The binder covered a largely helical surface of an HTH luxR-type domain-containing protein from Haloferacales, where leucines, isoleucines and phenylalanines lay among charged side chains. The starting design was an 88-residue minibinder with four helices. All structures described here were computational models, and every ranking was a prediction of binding drawn from them, not a measurement.

Target sequence: MPKKADVEPSFSEAELEVIRYLIEHPEMSYKEIAEERGVARGTVNNAVARIRDKTRVSFATLLESPHTAEVAKEIEEDDLDELISRLKQARGGN

Starting binder sequence: MTLEEFLEKLEKFVRKAVKAAANADDKEKNKDKKKEVLDIFDQFLDYGESAPSEDKEEYNSMLFVLIDFFKDKGINLDEPIIVFLLLN

Folding the sequences together gives this model.
């Protein structure tokens, strides 16, 4: 069995490159990313679709993790109220 | 979806996600809650892809707040959320 355990990338090298563009250049369209990378627009569209699918799977897995369950049971309503207050402040920017 | 609508859904998302995670051992009772949470998560991704540039800074700031809060509690959101939307 090959050592796949230390390679936990959900994402291929091509997908990571697309992710980098999305984070660093959020104003760029998928077409513009494809032009900058020298690839067809469909190649970028397919990478984004796979990125979304892998991200969704990763989140669903986290929701079912026993470790996540243990932590979640310890989170109180006051903790959530504070988190939501912080989120509202992040929107305001002050 | 507007940034205001996103924030309202984010509050709902956080509360429902925490409750769904806390009840993960009861798959039958948790099934509908998990689906609702994942539907909201998809709207998250849709907003991150389609929002105007000026809204993305606030969107990213809110994601950082989520990540920091749960990281402090011992839950790592880097794999499910950050890798796609918010690495600096």
């Amino acid at each position: 069995m090959p050592k796949k355990a230390d390679v936990e990338p959900s994402f291929s090298e091509a997908e990571l490159e697309v992710i980098r563009y999305l984070i660093e250049h959020p104003e760029m369209s998928y077409k513009e990313i494809a032009e900058e990378r020298g690839v067809a627009r469909g190649t970028v569209n397919n990478a984004v679709a796979r990125i979304r699918d892998k991200t969704r799977v990763s989140f669903a897995t986290l929701l079912e993790s026993p470790h996540t369950a243990e932590v979640a049971k310890e989170i109180e309503e006051d903790d959530l109220d504070e988190l939501i207050s912080r989120l509202k402040q992040a929107r305001g920017g002050n | 979806m507007t940034l205001e609508e996103f924030l309202e859904k984010l509050e709902k998302f956080v509360r429902k996600a925490v409750k769904a995670a806390a009840n993960a051992d009861d798959k039958e009772k948790n099934k509908d809650k998990k689906k609702e949470v994942l539907d909201i998560f998809d709207q998250f991704l849709d907003y991150g892809e389609s929002a105007p540039s000026e809204d993305k800074e606030e969107y990213n700031s809110m994601l950082f707040v989520l990540i920091d809060f749960f990281k402090d509690k011992g839950i790592n959101l880097d794999e499910p959320i950050i890798v796609f939307l918010l690495l600096n």

Each trial altered the best design so far and was compared with it. Residues belong to the binder unless identified as the target's.

The first trial, D25Q, left the ranking about the same. Neither side chain at this loop position kept steady contact with the target, which may explain why removing the charge mattered little.

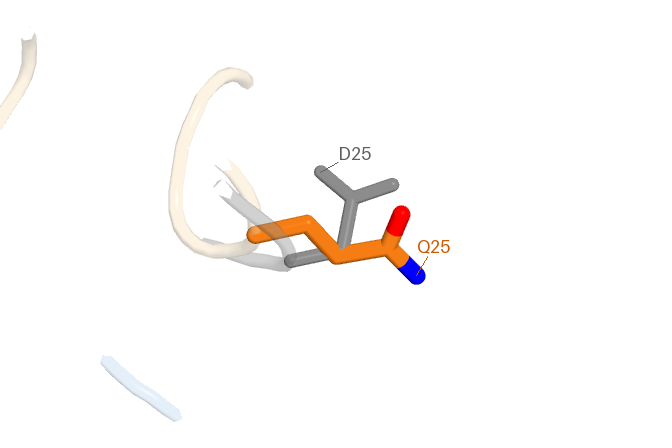
The D25Q site, with no target residue near enough to draw; close-ups show the old side chain in gray, the new one in orange and target residues in blue. Each close-up shows one of several predicted models, with close polar atoms joined by dashes; a bond that most other predictions lack is treated as absent in the text.

S53H+L85I also ranked level with the starting design. In a loop, H53 rested against target E27, which serine had only grazed, while in helix 4, I85 lost the leucine's faint contact with target I23. Both positions appeared peripheral.

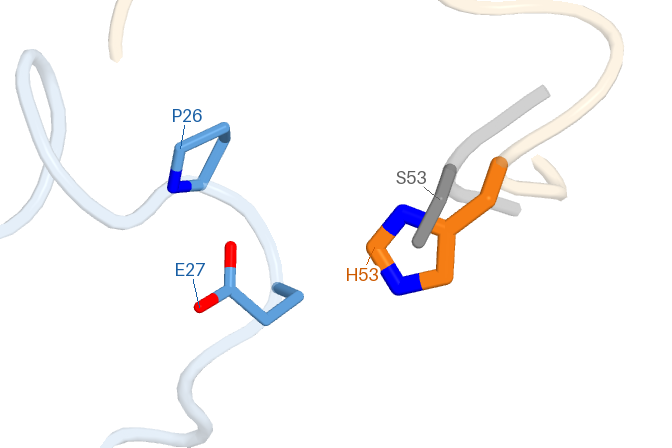
S53H beside target P26 and E27.

V83A, in helix 4, made no appreciable difference. Valine had lain against target F11, whereas alanine met target T55, so one small contact was apparently exchanged for another.

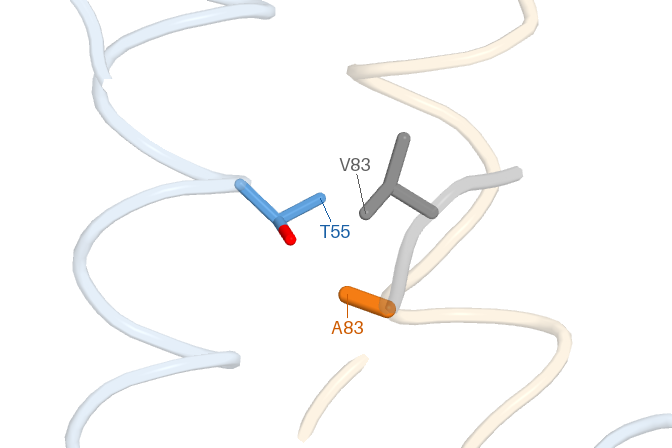
V83A and target T55, with the old binder overlaid on the new pose.

With L3P+R15M in helix 1, the ranking again held steady. Proline, like leucine, merely brushed target R91. Methionine gave up the arginine's salt bridges to target E77 and D81 and its packing on target L80, while E58 gained a bridge to target R91. The R15 bridges therefore seemed dispensable, or at least replaceable.

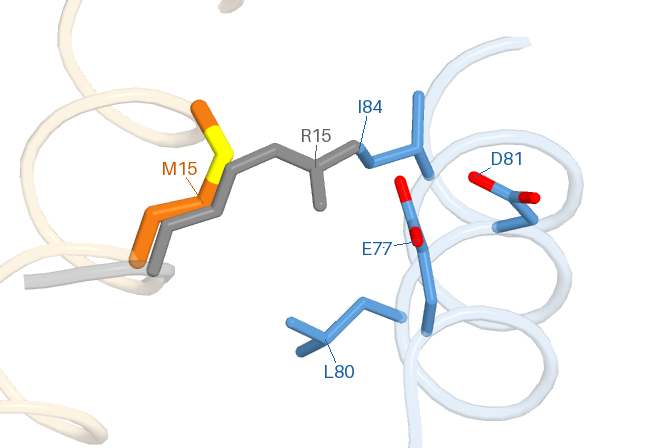
R15M with target E77, L80, D81 and I84.

F64R ranked about the same as well. Neither residue at this helix 3 position engaged the target steadily, which probably allowed a charge to replace the aromatic ring. The starting design remained the best so far.

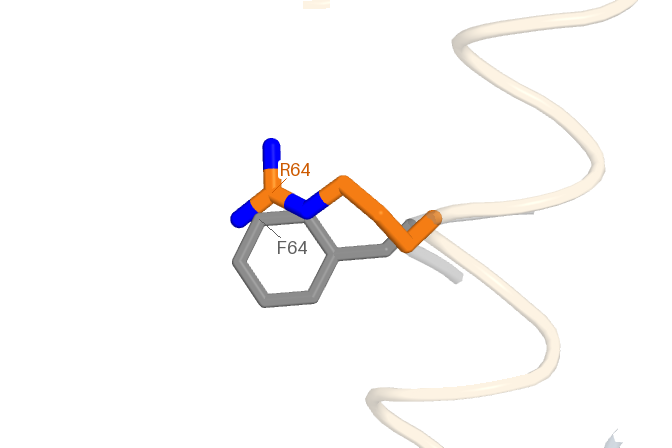
The F64R site, with no target residue close enough to show.

A21T+F41S ranked worse. In helix 1, threonine settled against target T68 and A72, which alanine had only skimmed. In helix 2, serine retained none of the phenylalanine's packing on target T55, R56 and F59. Losing that broad nonpolar contact was the likelier cause, although the two substitutions were not tested separately.

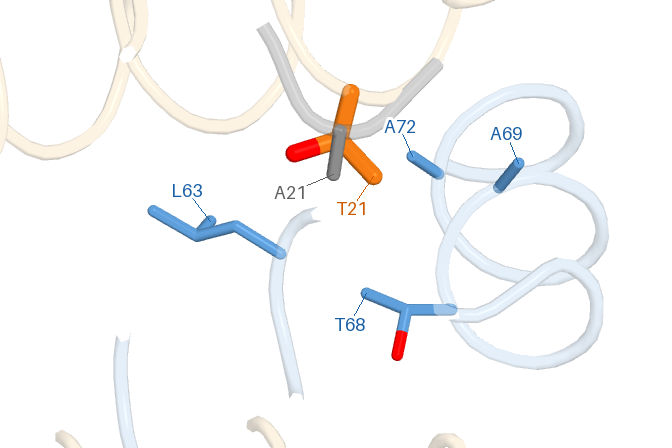
A21T among target L63, T68, A69 and A72.

V65A+F84I ranked better and became the best design so far. In helix 3, valine had packed against target R86 and L87, whereas alanine only lightly touched target L83 and L87. In helix 4, isoleucine lost the phenylalanine's contact with target I51. Meanwhile, S61 gained contact with target A90, and L86 with target I23. Smaller side chains may have let the helices settle more comfortably, but neither substitution could be credited alone.

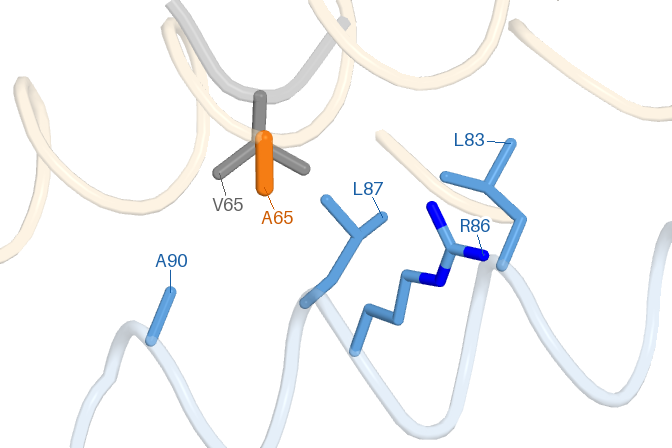
V65A facing target L83, R86, L87 and A90.

The helix 1 pair V14Y+R15N ranked far worse, and no reliable pose was obtained. Previously, V14 had rested on target L83, and R15 had paired with target E77 and D81. Since R15 had been replaced earlier without evident cost, crowding by the bulky tyrosine was the more plausible explanation, though asparagine, which forms helices poorly, could have contributed.

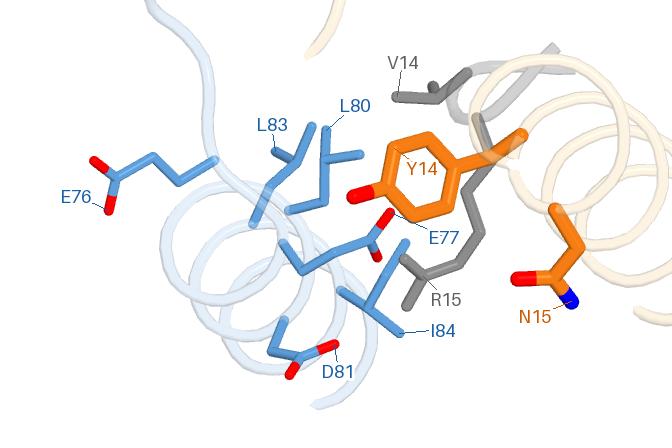
V14Y+R15N overlaid on the earlier design's pose, near target E77, L80, D81, L83 and I84.

F69Y+L77Q lowered the ranking. In helix 3, phenylalanine had contacted target D79 and L83, and tyrosine kept only the latter. In a loop, glutamine packed on target L62, where leucine had grazed target F59 and L62. Both substitutions brought polar groups near nonpolar surface, and either might have carried a cost for shedding water.

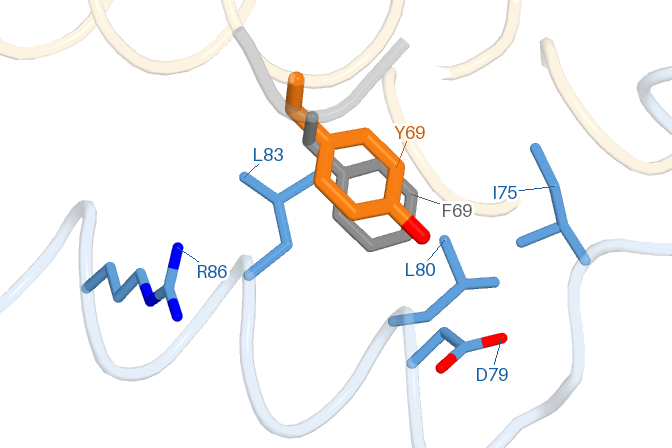
F69Y with target I75, D79, L80, L83 and R86.

F69W alone ranked worse. Tryptophan kept the contacts with target D79 and L83, added target I75, L80 and R86, and hydrogen-bonded to the backbone of target D79. Elsewhere, R15 lost its bridge to target D81. The added contacts did not account for the decline; the larger ring may have been too bulky for the helices to sit well together.

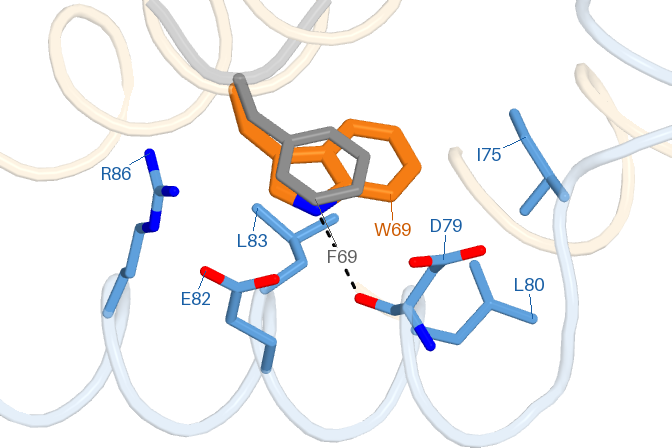
F69W with target I75, D79, L80, E82, L83 and R86.

L7Q, in helix 1, improved the ranking and was carried forward with V65A+F84I. Glutamine preserved the leucine's packing on target L87, K88 and R91 and added a hydrogen bond to target R91, although E4 lost its salt bridge to that arginine and R15 its bridge to target D81. Glutamine probably suited this mixed surface because its methylene groups could pack while its amide met the charged end of the arginine.

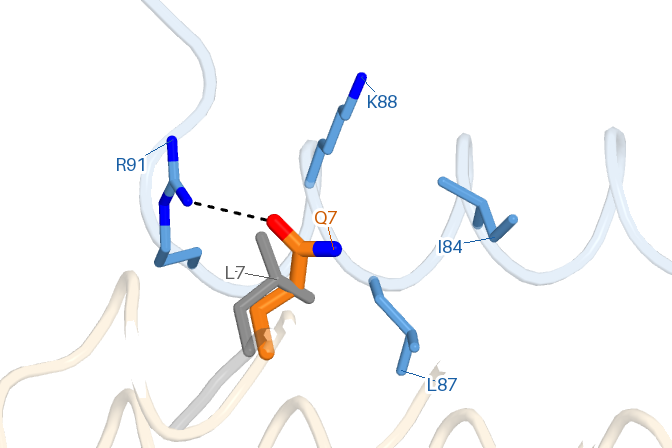
L7Q beside target I84, L87, K88 and R91.

P80S+L87N, both in helix 4, ranked far worse than this new best design. Serine lay against target F11 and T55 instead of the proline's partner, target F59. Asparagine lost the leucine's light contacts with target L22, Y30, V48 and R52. V83 also left target T55, and L86 left target L22, suggesting that the more polar helix sat poorly on this largely nonpolar patch.

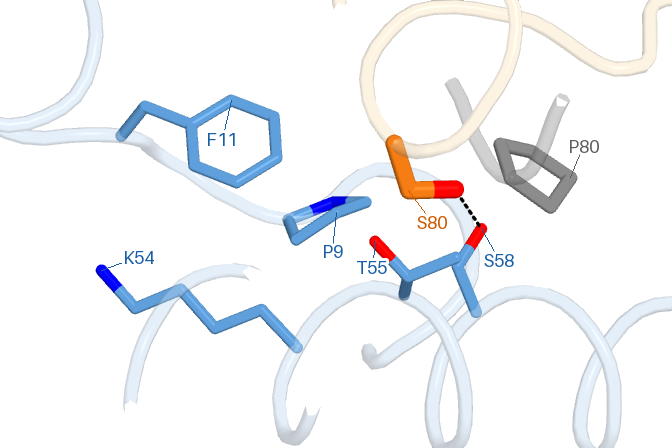
P80S near target F11, T55 and S58, with the old binder overlaid on the new pose.

For D42M+F69I, the ranking was essentially unchanged. In helix 2, methionine still packed on target R56 but could not form the aspartate's salt bridge. Isoleucine contacted target L83 and R86, where phenylalanine had covered target D79, E82 and L83. Unless the effects cancelled, neither that bridge nor an aromatic ring at position 69 was essential.

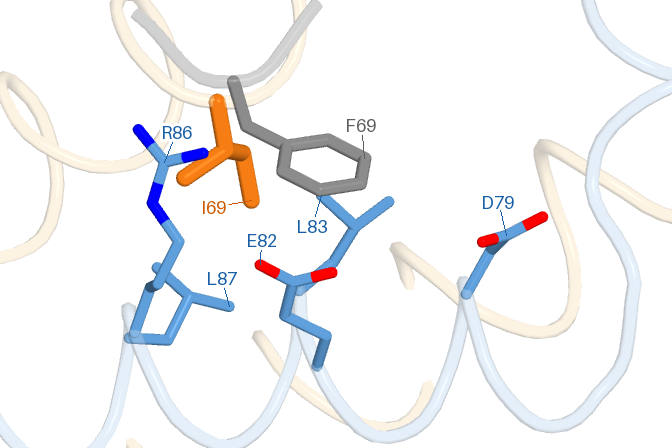
F69I with target D79, E82, L83, R86 and L87.

F69W+P80S ranked worse. Tryptophan again spread from target I75 to R86 and bonded to the backbone of target D79, while serine lost the proline's contact with target F59 and only skimmed target T55 and S58. Because F69W had been unfavorable alone, the serine's share of the decline was unclear.

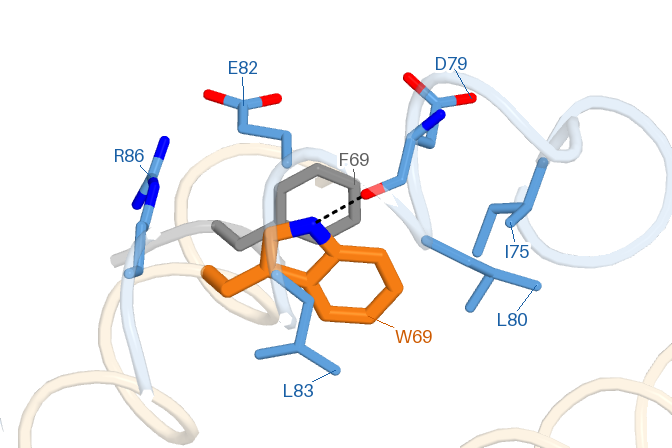
F69W, from the pair with P80S, near target I75, D79, L80, L83 and R86.

A worse ranking also followed E4D+F69W. In helix 1, aspartate formed a salt bridge with target R91, which glutamate had scarcely reached, and tryptophan made the same extended contacts as before. P80 and E79 lost their contacts with target F59 and F11, respectively. The new bridge seemingly could not offset the tryptophan.

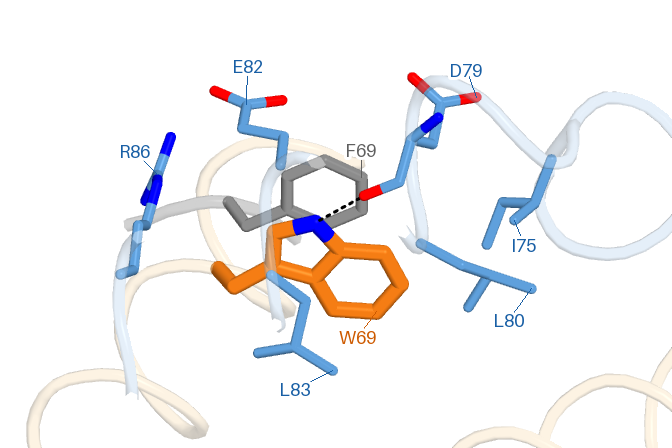
F69W, from the pair with E4D, near target I75, D79, L80, L83 and R86.

N60R, in helix 3, ranked far worse. Neither asparagine nor arginine touched the target steadily. E79 lost its contact with target F11, but salt bridges appeared elsewhere, and the contacts did not explain so large a decline. An effect on the binder's own fold was possible.

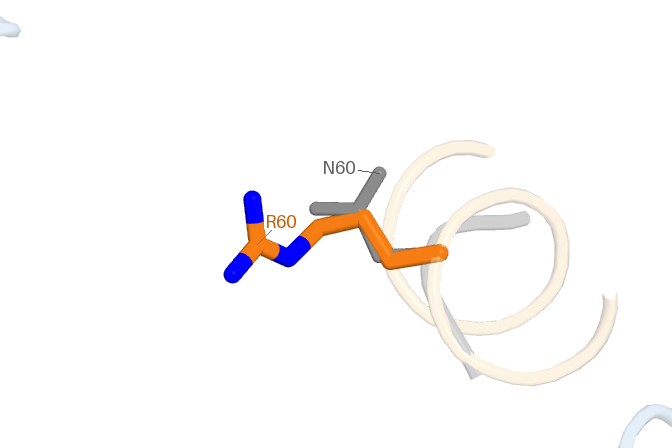
The N60R site, with no target residue within drawing distance.

The conservative substitution E79D, in helix 4, ranked worse. Glutamate had packed against target F11, whereas aspartate only brushed target E8. With one methylene fewer, it presumably could not reach the ring, and its charge lay near another acid.

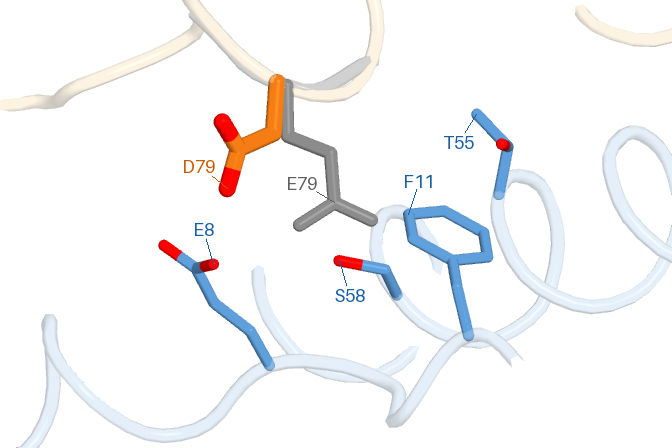
E79D with target E8, F11, T55 and S58.

V37A, in helix 2, produced a far worse ranking. Valine had packed against target F59 and L63, both of which alanine barely reached, and the contact between E79 and target F11 also disappeared. Removing two methyl groups probably left a gap in the hydrophobic center of the interface.

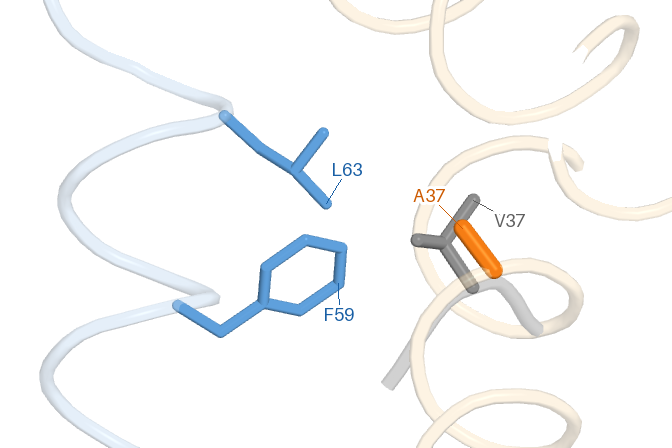
V37A facing target F59 and L63.

The best design overall carried L7Q+V65A+F84I. It ranked far better than the starting design, and its interface was predicted with confidence.

Final binder sequence: MTLEEFQEKLEKFVRKAVKAAANADDKEKNKDKKKEVLDIFDQFLDYGESAPSEDKEEYNSMLFALIDFFKDKGINLDEPIIVILLLN

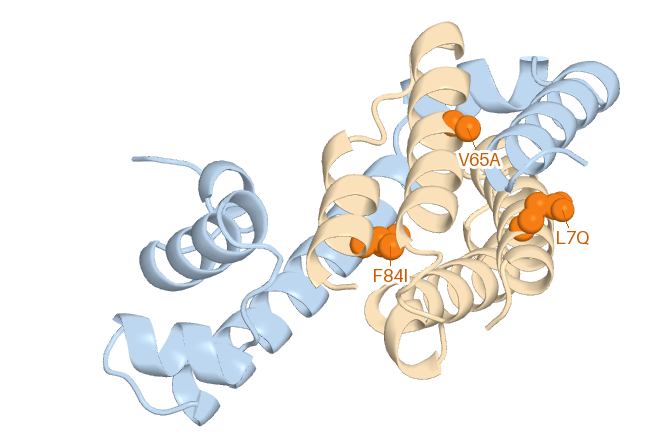
The final complex, with the target in pale blue, the binder in pale orange and side chains that differ from the start as orange spheres.

Taken together, the predictions favored close nonpolar packing around target F59 and L63, supplied by V37 and, on less direct evidence, F41. Along the target helix bearing L83 and L87, they favored moderate size: valine at position 14, phenylalanine or perhaps isoleucine at 69, and alanine at 65 when paired with isoleucine at 84. Target R91 was best served by a side chain at position 7 that could both pack and hydrogen-bond, as glutamine did. In helix 4, the models preferred the reach of E79 toward target F11 and the retention of P80 and L87, at least as a pair. They disfavored alanine at 37, tryptophan at 69, aspartate at 79 and arginine at 60, as well as the pairs that placed tyrosine at 14 or 69 or serine at 41. The salt bridges of R15 and D42 appeared less important to predicted binding than the fit of the nonpolar side chains.